# Fitting a nanobody to a flavin-dependent oxidoreductase

A tryptophan sits in a loop of our target, an LLM class flavin-dependent oxidoreductase from the Terrabacteria group. Its broad ring offers a binder a nonpolar surface just beyond the end of a β-strand.

Target sequence: MLPIVARQADAWHAFGSDDSLARKSRLLDQLAEKAGRDPNAILRSASLSLSRPWDQVRRRAAHLRAAGFGYLIAEWPSEGKGRLSEFVEKVLPELAG

Starting nanobody: QVQLQESGGGLVQAGGSLRLSCAASGTIAGYFGLGWYRQAPGKEREFVAAIASDGSTDYADSVKGRFTISRDNAKNTVYLQMNSLKPEDTAVYYCAVLVINLRRGTLNDYWGQGTQVTVSS

The predicted pose of the binder on its target:
């Protein structure tokens, strides 16, 4: 529950759509401030599928970064190791900005 | 950080079965994008099976039809059911998770200590 995370937790992993996660992340910012904490002290992460078109991967990663997510957990791509290598070479550098 | 612990390895006769477990813990332990890998003596580590957060699975050709990966979200545990084992399945089996740090633009992989599977003829 977000109020408990805001008061006490060092990390929060969230599930949901890009829009849902952005709303929850903004709410977490507000709750942390009300609890007297720096919102940036809370580590935020979500899952990222590497088996979707790269534009969708980029868009989700960029949206979540803008919403305060610093970590993503990559799902092993169903296409295998070659897909992961392509992600690391072509996509990952663009996500860091 | 992520901590992974494999268990369930052992010695088994060819044709037998084993079930491996990978328990995940740590800051982001609720995430499930785990893969199993194995390394035989003198060989490179190779992919065995993976399960995505949506439940989709992938397998190396050498284990398809014999191995099944599954997960229990409540226990943060991923399983590898290994049936019809062959001597060539002998290896140390590892589980791993792949973490992207968006600020640094890096992908880091985390591995367990491994569990030995030995299949005798």
């Amino acid at each position: 529950m977000l109020p408990i995370v805001a008061r006490q937790a060092d990390a929060w992993h969230a599930f949901g759509s890009d829009d849902s996660l952005a709303r929850k992340s903004r709410l977490l910012d507000q709750l942390a401030e009300k609890a007297g904490r720096d919102p940036n002290a809370i580590l935020r992460s979500a899952s990222l599928s590497l088996s979707r078109p790269w534009d969708q991967v980029r868009r989700r990663a960029a949206h979540l970064r803008a919403a305060g997510f610093g970590y993503l957990i990559a799902e092993w791509p169903s296409e295998g190791k070659g897909r992961l290598s392509e992600f690391v070479e072509k996509v990952l550098p663009e996500l860091a900005g | 950080q992520v901590q992974l612990q494999e268990s369930g390895g052992g010695l088994v006769q060819a044709g037998g079965s084993l079930r491996l477990s990978c328990a995940a813990s740590g800051t982001i332990a609720g995430y499930f994008g785990l893969g199993w890998y194995r390394q035989a003596p003198g060989k490179e580590r190779e992919f065995v099976a993976a399960i995505a957060s949506d439940g989709s699975t992938d397998y190396a050709d050498s284990v398809k039809g014999r191995f099944t990966i599954s997960r229990d979200n409540a226990k943060n545990t991923v399983y590898l059911q290994m049936n019809s084992l062959k001597p060539e399945d002998t290896a140390v089996y590892y589980c791993a998770v792949l973490v992207i740090n968006l600020r640094r633009g890096t992908l880091n992989d985390y591995w367990g200590q491994g569990t030995q599977v030995t299949v005798s003829s």

All structures and binding outcomes here are computational predictions, not measurements. Numbering runs sequentially along each chain rather than by an antibody scheme.

At the start, binder residues Y37, F47, A50 and L98 surround that tryptophan, target W76. CDR3 makes backbone hydrogen bonds to target G70, L72 and A74, while CDR1 covers target A11, H13 and I73. Each mutant is compared with the parent sequence, meaning the best design so far.

## 1. S53A

In CDR2, S53 hydrogen-bonds to target E75. Alanine leaves predicted binding about level, and the parent sequence stays. A53 gives up the bond and touches target F15, suggesting that the hydroxyl is dispensable.

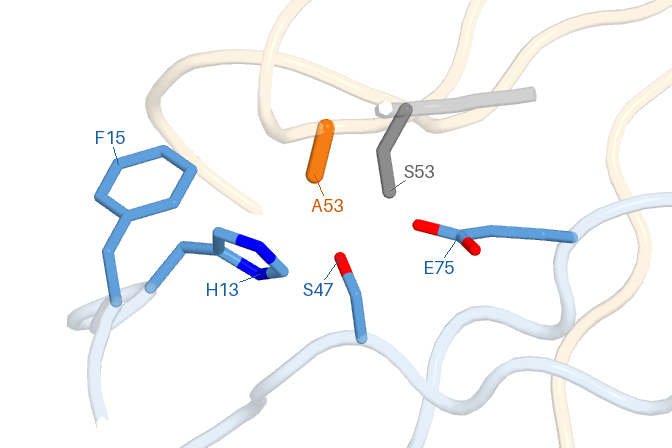
S53A near target F15 and E75, with the old side chain gray, the new one orange and target residues blue. Only one of the repeated predictions is pictured each time, with dashes for its possible hydrogen bonds; the text counts only contacts that most of the models share.

## 2. S53K/L107E

S53 bonds to target E75, and CDR3's L107 rests against target F87. Changing both gives a predicted loss, so neither change is kept. K53 forms a salt bridge with target E75, while E107 meets target L92. Placing a charge against that nonpolar helix may cost more than the bridge returns.

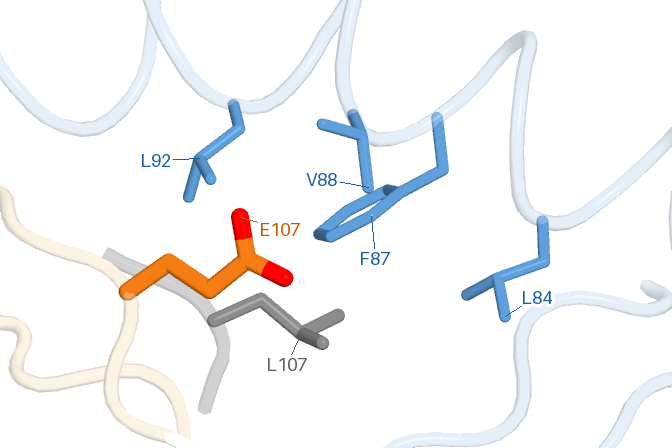
L107E beside target F87, V88 and L92.

## 3. I28V/S53T/L102I

CDR1's I28 touches target I73, S53 bonds to target E75, and CDR3's L102 lies among target R65, G70, L72 and L95. The mutant is computed to be neutral and is set aside. V28 meets target L43, T53 bonds to target S47, and I102 retains the backbone bond to target G70. These conservative changes seem to trade comparable contacts.

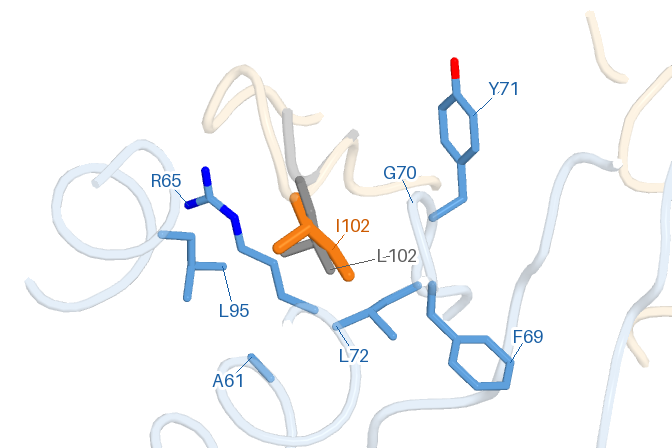
L102I among target R65, G70, L72 and L95.

## 4. I28S/S53N

Polar replacements go in at I28, against target I73, and S53, against target E75. Predicted binding hardly moves, and the parent sequence stands. S28 has no stable contact and N53 only grazes target E75, so neither original contact appears essential.

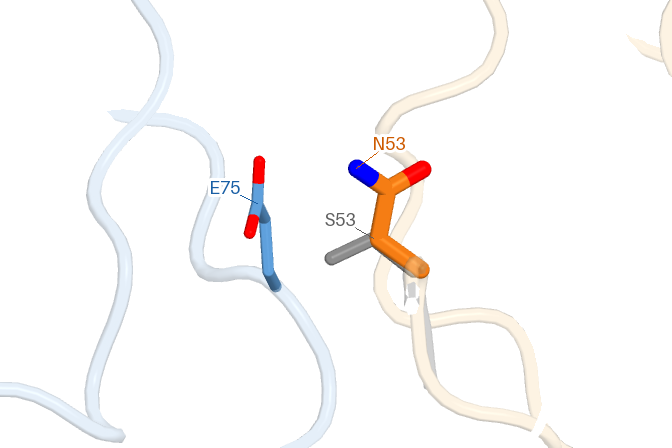
S53N near target E75, with the old binder laid onto the new pose.

## 5. D58N/V99I

CDR2's D58 skims target P77, S78 and G80, while CDR3's V99 touches target Y71 and I73. This mutant is a better predicted binder and becomes the parent sequence. N58 hydrogen-bonds to the backbone of target S78, and I99 sits against target I73. An amide can donate a hydrogen bond where a carboxylate cannot, and isoleucine adds nonpolar surface. Either could be responsible.

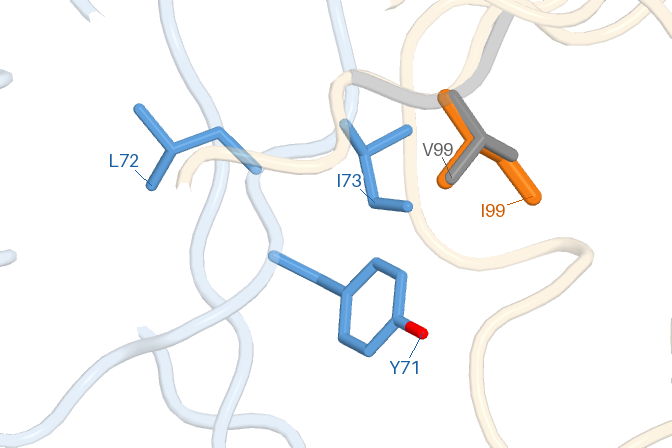
V99I beside target Y71, L72 and I73.

## 6. G33R/R103N

CDR1's G33 lies loosely by target A74, E75 and W76, and CDR3's R103 brushes target G70 and A96. With no clear predicted difference, the pair is dropped. R33 reaches target I73, A74 and E75, while N103 stays peripheral. Binder L102 loses target L95, perhaps offsetting the added contact.

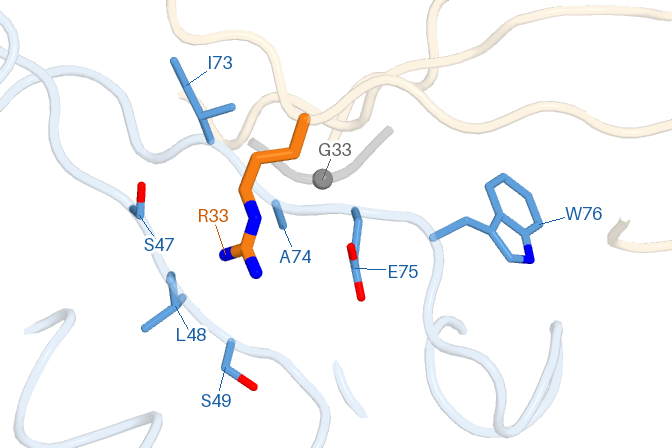
G33R near target I73, A74, E75 and W76.

## 7. L102T/L107W

L102 touches target R65, G70, L72 and L95, and L107 touches target F87. The computed result is a tie, leaving the parent sequence in place. T102 adds hydrogen bonds around target R65, F69 and G70, and W107 spans target L84, V88 and L92. These may compensate for the lost leucine contacts.

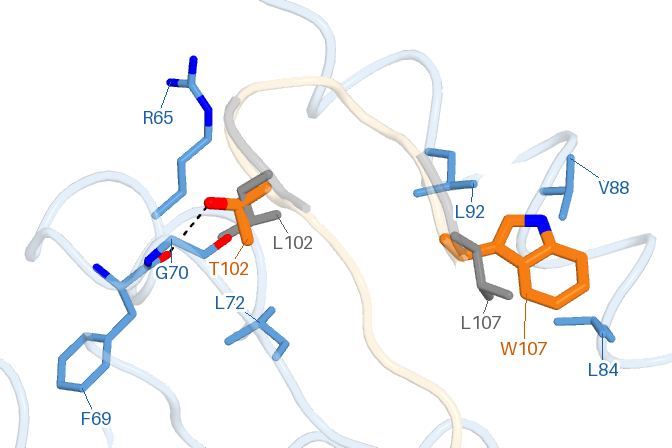
L102T/L107W with target R65, G70, L84, V88 and L92.

## 8. L98I

CDR3's L98 contacts target W76 and L84 and shares a backbone bond with target A74. Isoleucine is predicted to bind about equally well and is not adopted. It preserves those interactions and also leans on target A74, consistent with a similar fit for a side chain of the same size.

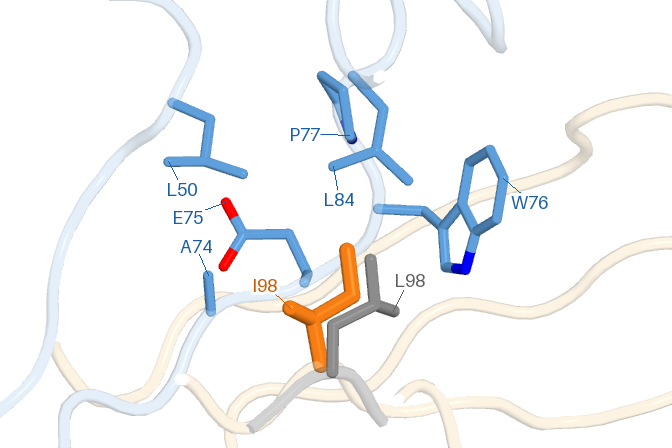
L98I among target A74, W76 and L84.

## 9. A50W

In the parent sequence, CDR2's A50 only grazes target W76. Tryptophan is computed to be unfavorable and is discarded. W50 reaches target E75 and W76, but binder L98 loses target L84. The large ring may disturb the neighboring fit.

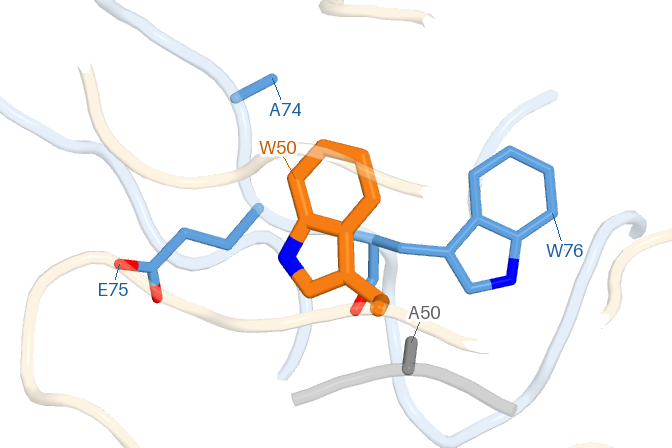
A50W beside target E75 and W76.

## 10. N58D/N101H

N58 bonds to the backbone of target S78, and CDR3's N101 bonds to target Y71. The result is a poorer predicted binder, so both asparagines stay. D58 drops to a glancing contact, and H101 touches target Y71 without bonding. Either missing bond could contribute.

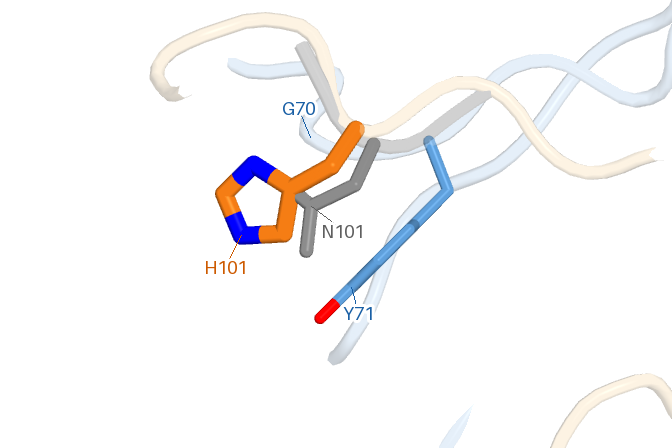
N101H beside target G70 and Y71.

## 11. I28L/G33N

I28 now touches target L43, Y71 and I73, while G33 makes little contact with target A74, E75 and W76. A predicted gain makes this the new parent sequence. L28 holds target L43 and I73, and N33 meets target E75. Asparagine may usefully fill space, although arginine's added contacts here brought no gain in mutant 6, and leucine may matter too. Binder N101 loses its bond to target Y71, which argues against that bond being essential.

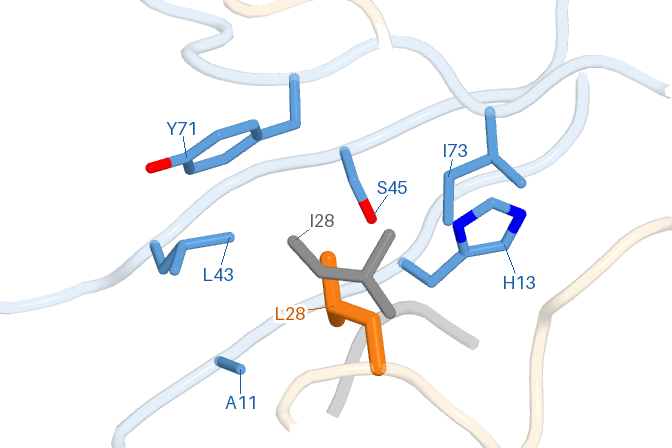
I28L among target L43, Y71 and I73.

## 12. F32L

CDR1's F32 rests on target I73. The prediction is essentially unchanged, and phenylalanine stays. L32 touches the same residue, suggesting that this contact does not need an aromatic ring.

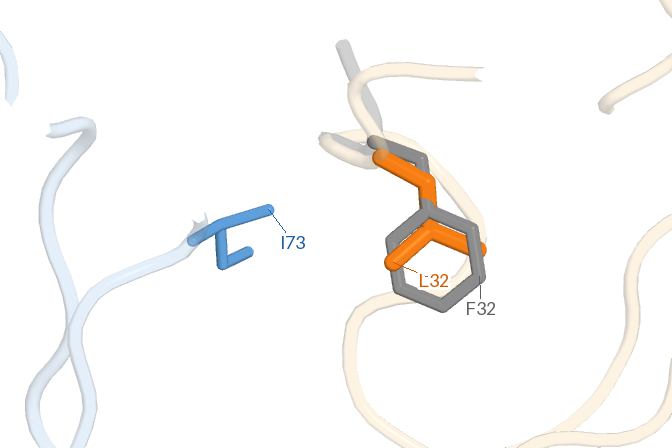
F32L beside target I73.

## 13. Y31K/F32W

In CDR1, Y31 lies against target H13 and F32 against target I73. The pair brings a predicted loss and is rejected. Both contacts persist and W32 bonds to target Y71, but binder L28 loses target I73. Tryptophan may crowd the loop, or lysine may replace tyrosine's flat face poorly.

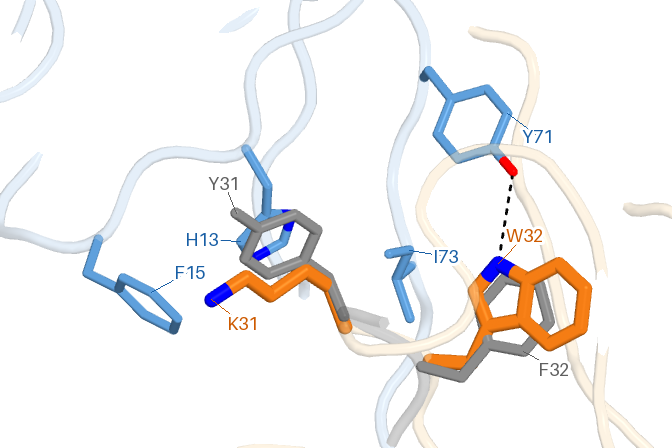
Y31K/F32W with target H13, F15, Y71 and I73.

## 14. L98V

L98 now touches target L50, A74, W76 and L84. Valine is computed to be favorable and joins the parent sequence. V98 gives up target L50 but keeps the rest, including the backbone bond. Binder T27 gains a hydrogen bond to target Y71 and binder L28 reaches target A11 and H13, while some other contacts lapse. Since isoleucine, also β-branched, was neutral in an earlier parent sequence, valine's smaller size may be what lets the interface resettle.

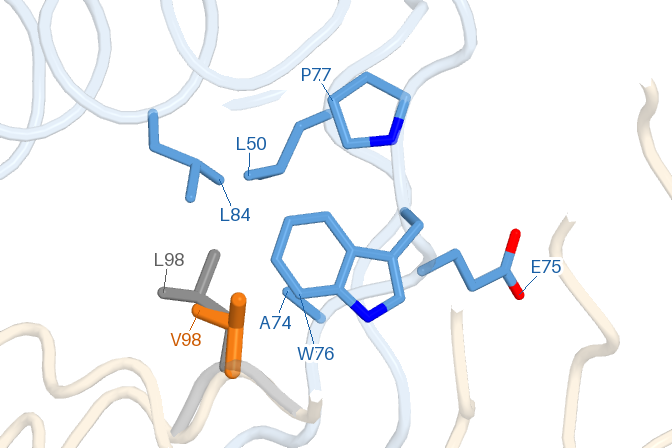
L98V among target L50, A74, W76 and L84.

## 15. G35L/L107A

CDR1's G35 scarcely reaches target W76, and L107 covers target F87 and V88. Predicted binding holds steady, and neither change is retained. L35 meets target W76 and A107 still touches target F87, but binder A96 and W111 lose their hold on target W76. Leucine may simply displace the ring's other partners.

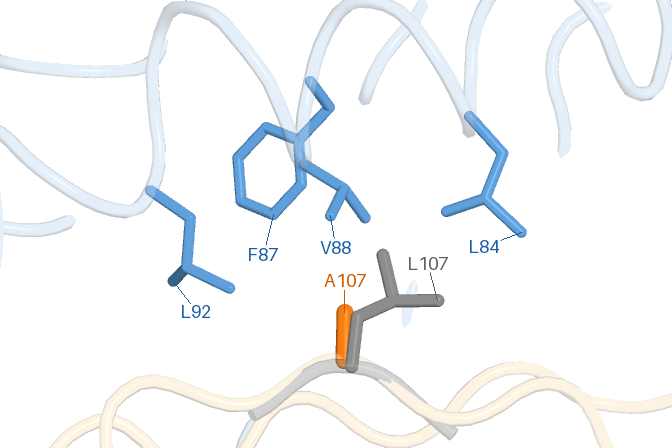
L107A near target F87 and V88.

## 16. L34F/G35A/G105Q

CDR1's L34 and G35 both skim target W76, while CDR3's G105 lies loosely by target L92 and A96. Together the changes yield a predicted gain and are carried forward. A35 now contacts target W76, Q105 contacts target A96, and F34 remains marginal. A methyl group may suit the space beside the tryptophan, though no change is tested alone.

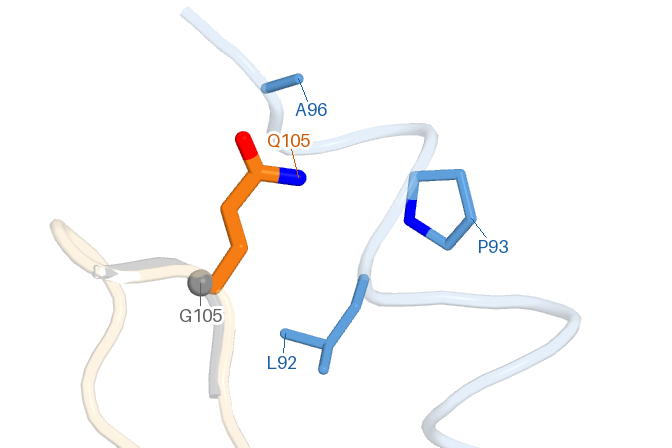
G105Q near target L92, P93 and A96.

## 17. I100M/L102D

CDR3's I100 touches target F87 and shares a backbone bond with target L72, while L102 contacts target R65, G70 and L72. The predicted loss is large, and the parent sequence is kept. Both positions retain their backbone bonds, M100 adds contact with target L72 and L95, and D102 forms a salt bridge with target R65 but leaves target L72. Stripping water from a carboxylate in this partly nonpolar spot may be costly, as may immobilizing a flexible methionine.

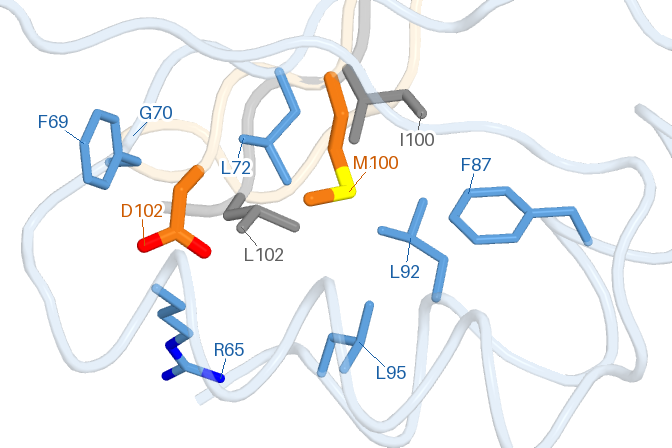
I100M/L102D with target R65, L72, F87 and L95.

## What this target wants

The best design is mutant 16, a far better predicted binder than the start, with a confidently modelled interface. It carries I28L/G33N/L34F/G35A/D58N/L98V/V99I/G105Q.

Final nanobody: QVQLQESGGGLVQAGGSLRLSCAASGTLAGYFNFAWYRQAPGKEREFVAAIASDGSTNYADSVKGRFTISRDNAKNTVYLQMNSLKPEDTAVYYCAVVIINLRRQTLNDYWGQGTQVTVSS

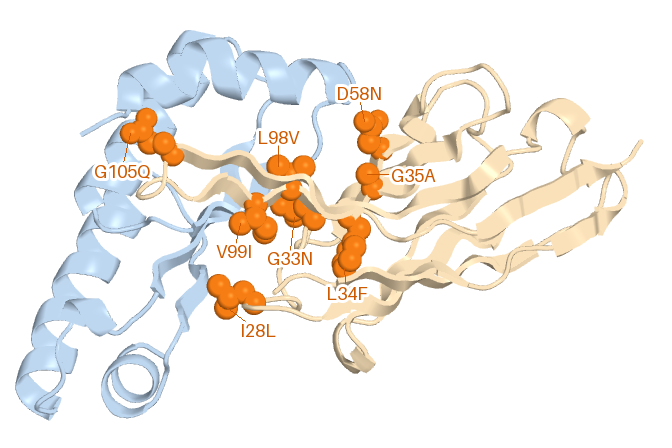
The final complex, with the target pale blue, the binder pale orange and side chains that differ from the start as orange spheres.

The predictions favor a CDR3 that pairs with the target's strand, using the backbone at binder positions 98, 100 and 102 to bond to target A74, L72 and G70. Valine is preferred at 98, the only gain traced to a single change. Nonpolar side chains flank this pairing: binder F32 and I99 cover target I73, and binder I100 and L107 meet target F87.

Around target W76, the favored arrangement combines small binder residues (A35, A96, V98) with framework aromatics (Y37, W111). Binder L28 and Y31 cover target H13. Neutral amides at binder 33, 58 and 105 accompany predicted gains, though always alongside other changes, and position 53 tolerates several small side chains.

The predictions disfavor tryptophan at binder 50. With less certainty, because the changes came in pairs, they also disfavor tryptophan at 32, methionine at 100, and charges at 31, 102 or 107. A new salt bridge or extra contact is no guarantee of better predicted binding, especially when it comes at the expense of the existing nonpolar fit.